# Stepwise substitutions in a minibinder against GldM

The target was the gliding motility-associated protein GldM C-terminal domain-containing protein from Flavobacterium.

Target sequence: MKKLLFVPLIFAVSFCNTAKTKKTDMAVTIESVCPDNGKCSVQLIKNKSVDVKMDGLGSTYYQLVDDSSKSVVIYEYNRDVPEGLQDGQHKEEIIFEIDNKASEIAFSDGDLSNVKMLFGRHCFCRGQAGYFRVNKGNLKLTQKDNVVSFNLNFKVTEVSQLFTEVKAVVK

Starting minibinder: MKEITVYLDGKYYDATIELVKDSDEYYVYRLRFIDDSGKRYEIDLIAFKDSADFPSDFNFEESVKEVKLRPDHNGKLLILGFRLQ

Predicted complex (target, then binder):
């Protein structure tokens, strides 16, 4: 009787380990092409909304504000810098918010303002930097079980862009 | 070494900028200034030579008058470009 209880329990633990391993692999996937000479990342910041602001020179920026009804997606391209440069930077980013209750979002052009979409370009560059409102493009997004899947095509007229498409899955 | 203006978070500061590296792929410029609290900044700006902003005949002394900076939502400095004049 004692030896039967120990042997079955050991085999049951093996099944649990296999199931747990498969669930953790699919947290983040970028399906669109990352521009050369850099790295791309995406994150979902829960319970925040975007507060779009203007500085004293009329330039756009944003802050994140606590908001339990919304989450923020941030997609970044960071150009690789030589080792030893701590402050080197060429970054391009897409930022937008989503309502936590929305299962599907489809916005085009001017309606991209409904998610407060911004494109950011930050570099030591001639006048082609800052945050810009995105008002040309198409966003299709689904949200289920805390997983956000989206496809974005966009264009910004104010500055150069290294990418015009983002397709990703994030949680 | 050149004297320029830095705009940081609503304020202008006198600053210096100098070329500290000229490699095959990029320039590195070192920006220095002190803010109103006495905090010292030393920032290495990278200018990639494959960028349309940095042609092979790029003239630093005639091209850079002001550098604009802003902290991001995490407090890390964002480089918001440079201006002539």
């Amino acid at each position: 009787m004692k030896k039967l209880l120990f042997v079955p329990l050991i085999f049951a633990v093996s099944f649990c380990n296999t199931a747990k391993t498969k669930k953790t692999d699919m947290a983040v996937t970028i399906e669109s092409v990352c521009p050369d000479n850099g790295k791309c990342s995406v994150q979902l910041i829960k319970n925040k909304s975007v507060d779009v602001k203007m500085d004293g020179l009329g330039s756009t920026y944003y802050q994140l504000v606590d908001d339990s009804s919304k989450s923020v997606v941030i997609y970044e391209y960071n150009r690789d810098v030589p080792e030893g440069l701590q402050d080197g930077q060429h970054k391009e980013e897409i930022i937008f918010e989503i309502d936590n209750k929305a299962s599907e979002i489809a916005f085009s052009d001017g309606d991209l303002s409904n998610v407060k979409m911004l494109f950011g370009r930050h570099c030591f560059c001639r006048g082609q930097a800052g945050y810009f409102r995105v008002n040309k493009g198409n966003l299709k997004l689904t949200q289920k079980d805390n997983v956000v899947s989206f496809n974005l095509n966009f264009k910004v007229t104010e500055v150069s862009q290294l990418f015009t498409e983002v397709k990703a899955v994030v949680k | 070494m050149k004297e320029i203006t830095v705009y940081l978070d609503g304020k202008y500061y006198d600053a210096t900028i100098e070329l500290v590296k000229d490699s095959d792929e990029y320039y590195v410029y070192r920006l220095r200034f002190i803010d109103d609290s006495g905090k010292r900044y030393e920032i290495d700006l990278i200018a990639f030579k494959d960028s349309a902003d940095f042609p092979s005949d790029f003239n630093f002394e005639e091209s850079v008058k002001e550098v604009k900076l802003r902290p991001d939502h995490n407090g890390k400095l964002l480089i918001l470009g440079f201006r002539l004049q």

All structures and outcomes below were predicted by computer, and none was measured in a binding experiment.

## 1. Y26L

The Y26L mutant ranked level with the parent and was not kept. Like tyrosine, leucine in this strand position rested against target Pro82, suggesting that this nonpolar contact did not require an aromatic ring.

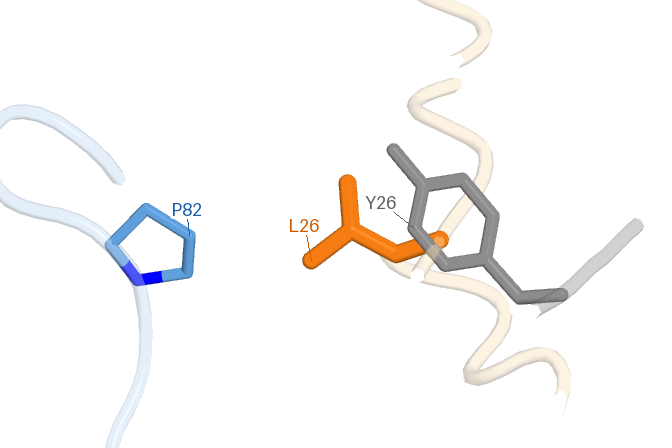
Y26L beside target Pro82, with the old side chain in gray, the new one in orange and target residues in blue. These views use one predicted model apiece and draw its polar contacts as dashes; some don't hold up in repeat predictions, and the text doesn't count them.

## 2. Y26P and D50N

Together, Y26P and D50N gave a poorer predicted binder, so the parent stayed. Binder Pro26 still touched target Pro82, but neutral Asn50 lost the loop's salt bridge to target Arg79. Proline also lacks the backbone NH that strands use for pairing. Either substitution could have been responsible.

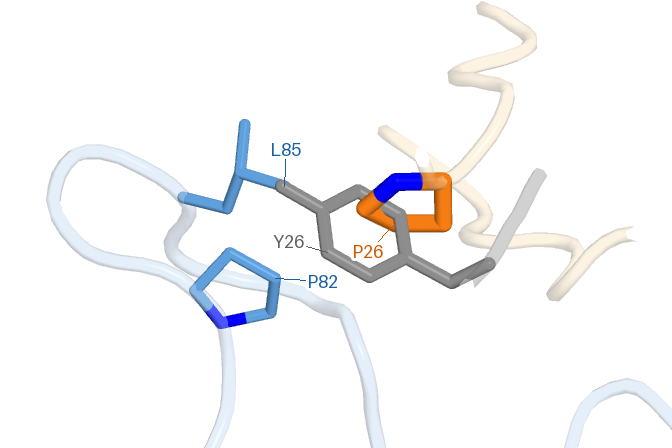
Y26P with target Pro82 and Leu85.

## 3. D50E

D50E left the ranking essentially unchanged and was set aside. Glutamate preserved the charge, yet the longer side chain did not maintain the salt bridge to target Arg79. That bridge therefore seemed dispensable, which cast suspicion on the proline in the previous mutant.

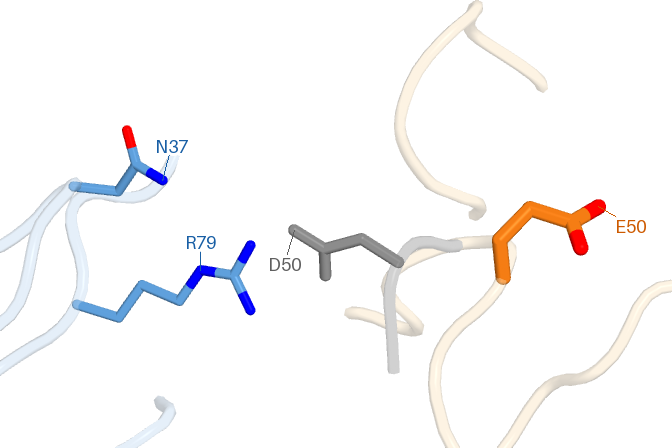
D50E with target Asn37 and Arg79.

## 4. R70H and I79R

Combining R70H with I79R was expected neither to help nor to hurt, and the parent was retained. In binder strand 5, His70 still lay against target Tyr61 but lost arginine's salt bridge to Asp55. In strand 6, Arg79 gave up isoleucine's contacts with target Gln89 and Phe124, kept the backbone pairing with Cys123 and hydrogen-bonded to Gln86. Losses and gains may have cancelled.

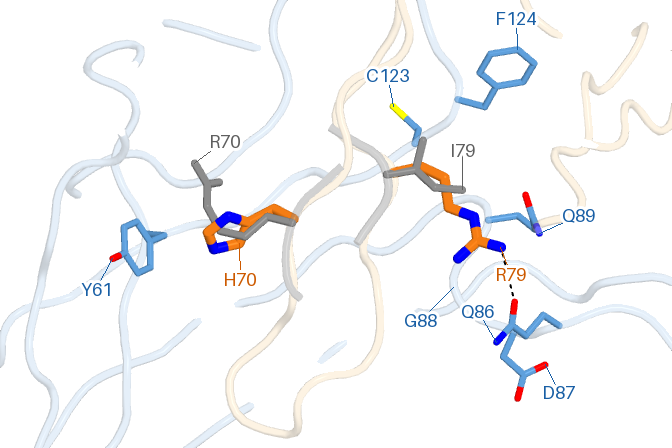
R70H and I79R with target residues including Tyr61, Gln86, Cys123 and Phe124.

## 5. I17K

I17K ranked worse and was discarded. Ile17, in binder strand 2, had only grazed target Phe124, and lysine found no lasting partner. Elsewhere, binder Tyr29 lost contact with Phe124, and binder Asp44 approached the like-charged target Asp87. A charge at this hydrophobic position may have disturbed the neighboring binder strands.

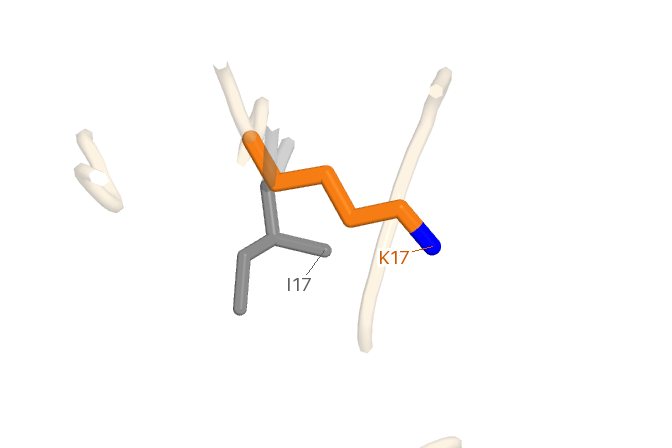
I17K, with the old binder laid onto the new pose and no target residue near enough to draw.

## 6. N74R and I79P

The mutant carrying N74R and I79P was a better predicted binder and became the parent. Binder loop residue Asn74 had made no consistent contact, whereas arginine formed a salt bridge with target Glu76, despite the nearby positive charge of target Lys91. Binder Pro79 preserved the backbone pairing with target Cys123 and the contact with Phe124, but lost isoleucine's interactions with Gln89. This comparison alone could not apportion the gain.

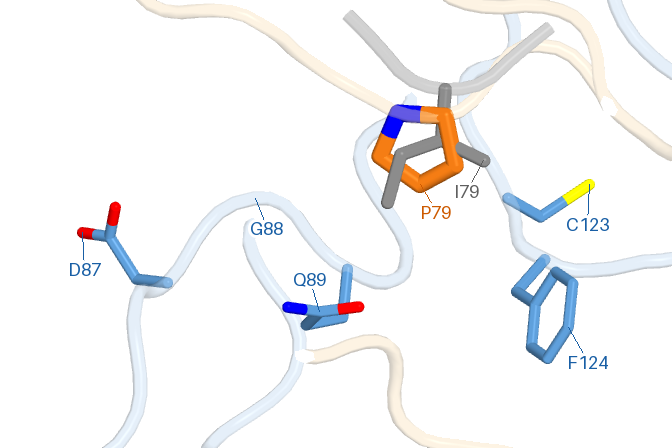
I79P with target Gln89, Cys123, Phe124 and their neighbors.

## 7. I46T

I46T was expected to hurt binding and was rejected. Ile46, in binder strand 4, had nestled against target Val81, Leu85 and Gln89, with a backbone hydrogen bond to Gln89. Threonine retained only the packing against Gln89. Being smaller and more polar, it probably covered this hydrophobic patch less well.

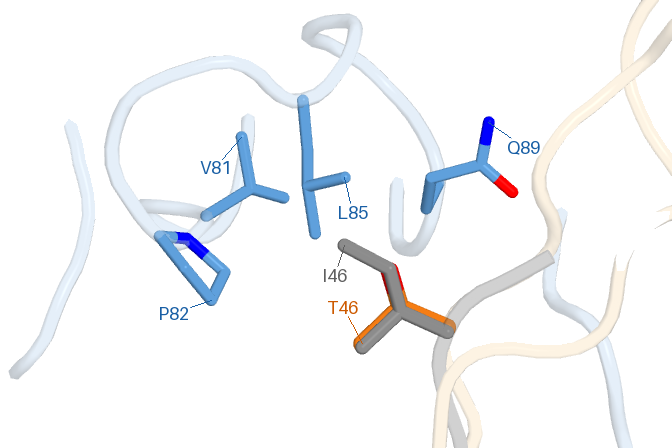
I46T with target Val81, Pro82, Leu85 and Gln89.

## 8. P79I

The reversion P79I ranked about the same, so proline stayed. Isoleucine preserved the interactions with target Cys123 and Phe124 and added contact with Gln89. Because this mutant still carried binder Arg74, the gain in trial 6 most likely came from N74R and its salt bridge.

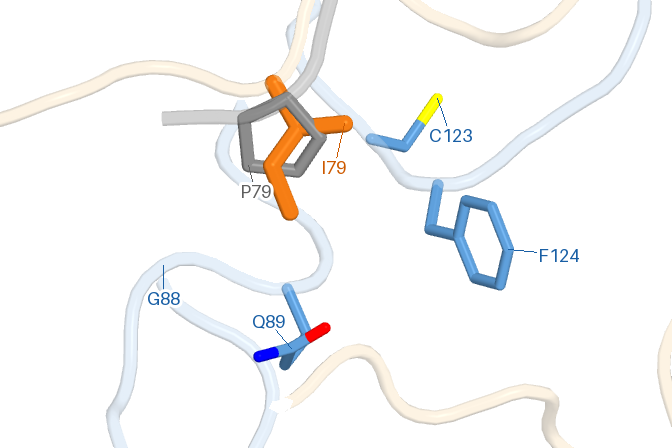
P79I with target Gly88, Gln89, Cys123 and Phe124.

## 9. L80M

L80M ranked better and was carried forward. In binder strand 6, leucine had touched target His122, Ala129 and Gly130; methionine exchanged the Ala129 contact for one with Tyr131. Its flexible, unbranched side chain plausibly fitted this surface more closely, and its sulfur is well suited to lying beside aromatic rings.

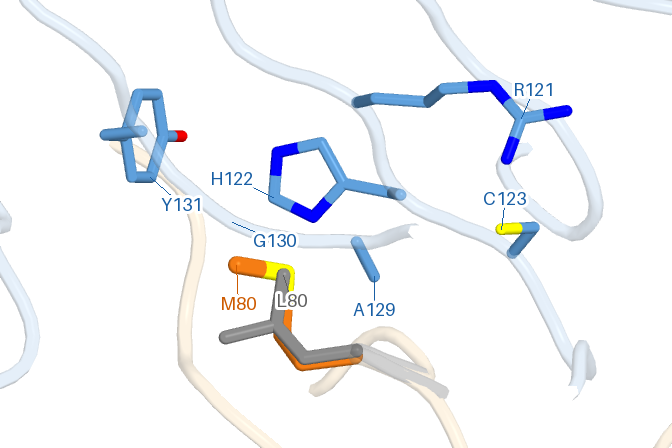
L80M with target residues including His122, Ala129, Gly130 and Tyr131.

## 10. Y7N

Y7N made no clear difference to the ranking and was not adopted. Tyr7, in binder strand 1, had leaned on target Leu57, which the smaller asparagine hardly reached. Binder Tyr12 now made contact with Leu57 and may have compensated.

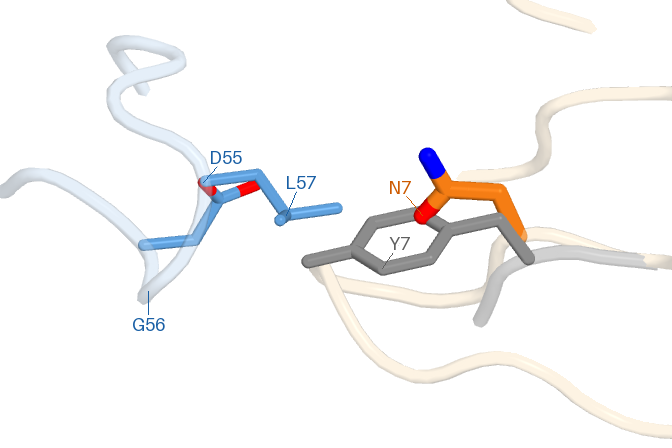
Y7N with target Asp55, Gly56 and Leu57.

## 11. P79R and G81S

P79R with G81S yielded a poorer predicted binder, and both were dropped. Binder Arg79 gained a salt bridge to target Asp87 but lost proline's contact with Phe124. Binder Ser81 touched Phe124 and hydrogen-bonded to the backbone of target Cys125, but lacked glycine's backbone pairing with Cys123. Since arginine at 79 had been tolerated in the double mutant of trial 4, disrupted pairing at 81 was a plausible but unproven cause.

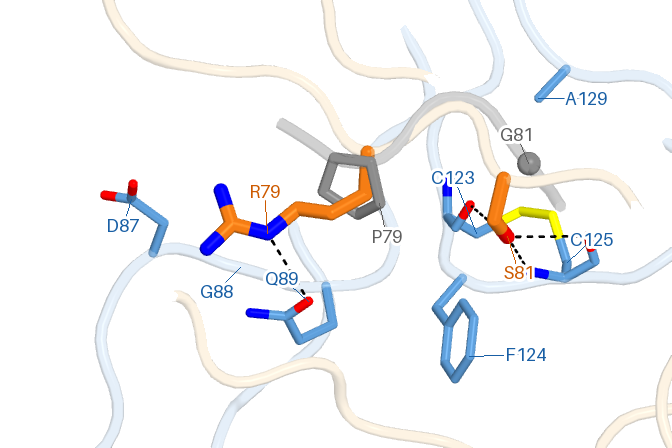
P79R and G81S with target residues including Asp87, Cys123, Phe124 and Cys125.

## 12. K76S

With K76S, the mutant ranked alongside the parent, which was retained. Lys76, in binder strand 6, had lain against target Gln86 and formed a salt bridge with Asp87; serine merely brushed Gln86. The bridge apparently contributed little, as is common when water competes for both charges.

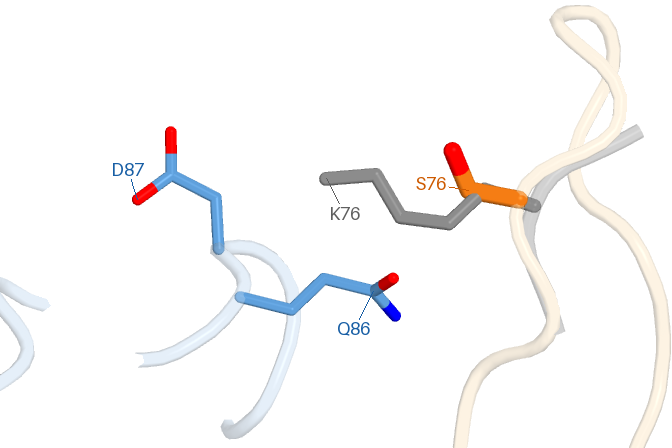
K76S with target Gln86 and Asp87.

## 13. Y12I

No change in predicted binding followed from Y12I, and it was not kept. Tyr12, in binder strand 2, had only skimmed target Leu57, and isoleucine made no persistent contact. There was evidently little to lose at this peripheral position.

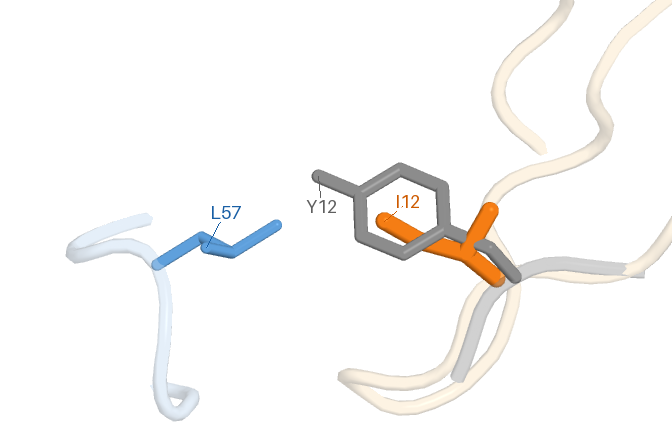
Y12I with target Leu57.

## 14. D53G

D53G was expected to help, and this mutant became the parent. In a binder loop, Asp53 had touched target Cys125 and Arg126 and hydrogen-bonded through its side chain to the Arg126 backbone. Glycine made a direct backbone-to-backbone hydrogen bond with Arg126 instead, while binder Ala52 gained contact with target Gln128. Glycine's conformational freedom may have let the loop settle closer to the target.

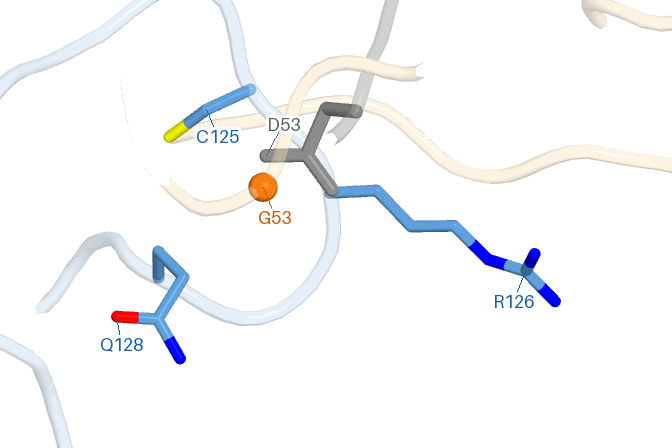
D53G with target Cys125, Arg126 and Gln128, the old binder laid onto the new pose.

## 15. R70L

R70L ranked far worse and was rejected. Binder Arg70 had formed a salt bridge with target Asp55 and rested against Tyr61; the mutant could not be placed reliably on the target. Loss of the bridge alone seemed an incomplete explanation, because histidine had been tolerated without it in trial 4, albeit in an earlier parent and alongside I79R. The site may favor a polar, planar group against Tyr61, which leucine lacks.

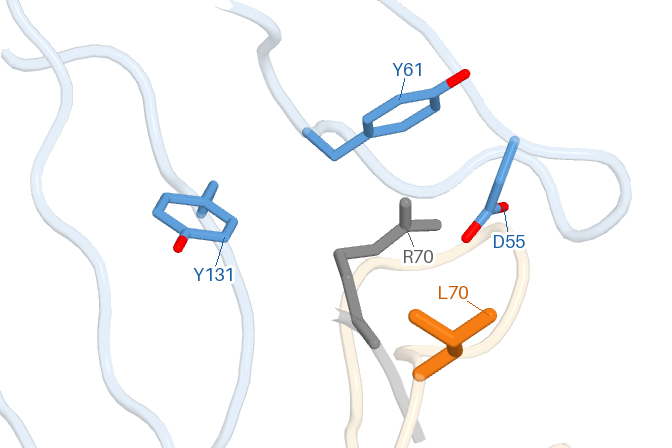
R70L laid onto the parent's pose, with target Asp55, Tyr61 and Tyr131.

## 16. A47G

The A47G mutant was neither a better nor a poorer predicted binder, so alanine remained. Both residues, in binder strand 4, made only marginal contact with target Phe124. Binder Phe54 regained contact with that ring, and the missing methyl group appeared unimportant.

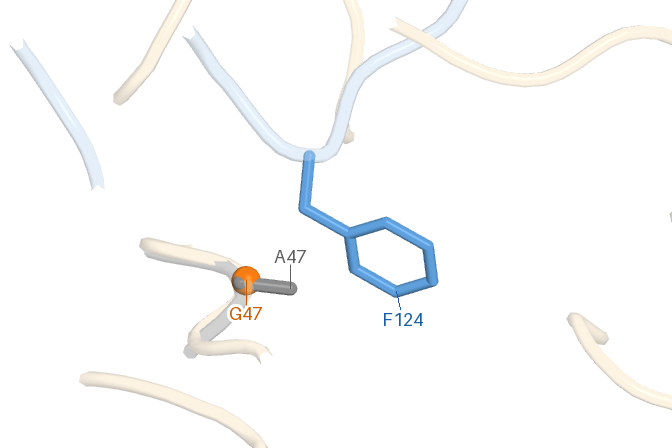
A47G with target Phe124.

## 17. F48Q and L78T

F48Q and L78T together were expected to hurt greatly and were discarded. Binder Phe48, in strand 4, had packed against target Arg79 and His90, and binder Leu78, in strand 6, against target Gly88 and His122. Neither polar replacement held a contact. The binder shifted, losing its salt bridges to target Asp55 and Arg79 and a backbone hydrogen bond to Gln89. One or both hydrophobic side chains probably anchored the pose.

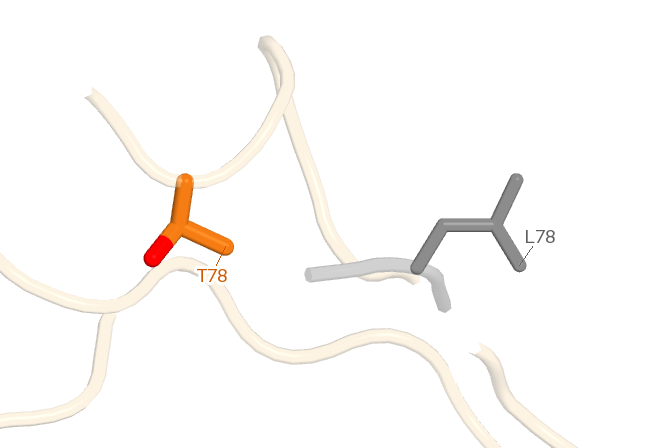
L78T, with the old binder laid onto the new pose and no target residue within drawing range.

## 18. H73F and F82K

Pairing H73F with F82K produced a much poorer predicted binder, leaving the parent in place. Binder loop residue His73 had hydrogen-bonded to target Gln43 and touched Ile74. Phe82, in binder strand 6, had lain along target Phe124, Cys125 and Arg126, pairing with the Cys125 backbone. No trustworthy complex emerged for the mutant. Phenylalanine cannot make histidine's hydrogen bond, and lysine would put a positive charge near Arg126, but the two effects were not separated.

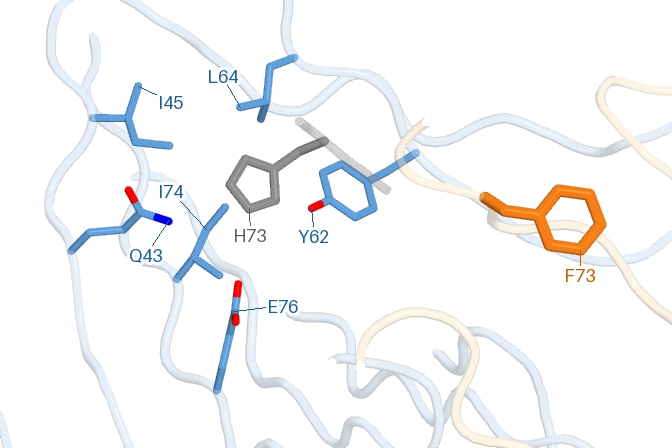
H73F laid onto the parent's pose, with target residues including Gln43, Tyr62 and Ile74.

## The final design and what the target favors

The best design came from trial 14. It carried D53G, N74R, I79P and L80M and ranked far better than the starting minibinder, with a confidently predicted interface.

Final sequence: MKEITVYLDGKYYDATIELVKDSDEYYVYRLRFIDDSGKRYEIDLIAFKDSAGFPSDFNFEESVKEVKLRPDHRGKLLPMGFRLQ

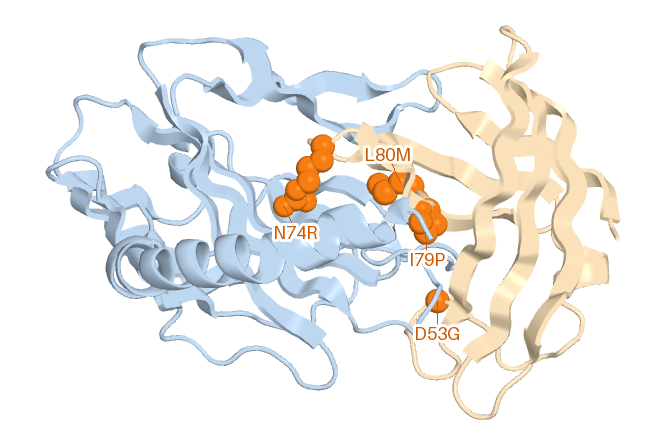
The final complex, with the target in pale blue, the binder in pale orange and side chains that differ from the start as orange spheres.

The predictions favored a binder whose strand 6 paired with the backbone of target Cys123 and Cys125, with hydrophobic side chains around it. Methionine suited binder position 80, against target His122 and Tyr131, and isoleucine suited position 46, against target Val81 and Leu85. Position 79 accepted proline or isoleucine. Binder Phe48, Leu78, Gly81, Phe82 and His73 appeared worth preserving, although each was changed only as part of a pair.

Around this core, the predictions favored glycine at binder position 53 beside target Arg126, arginine at 74 facing target Glu76, and arginine, or possibly histidine, at 70 against target Tyr61. The salt bridges from binder positions 50 and 76 mattered little, and positions 7, 12 and 47 tolerated smaller residues. The changes to avoid were lysine at binder position 17, leucine at 70, polar replacements of the hydrophobic anchors and, less certainly, proline at 26.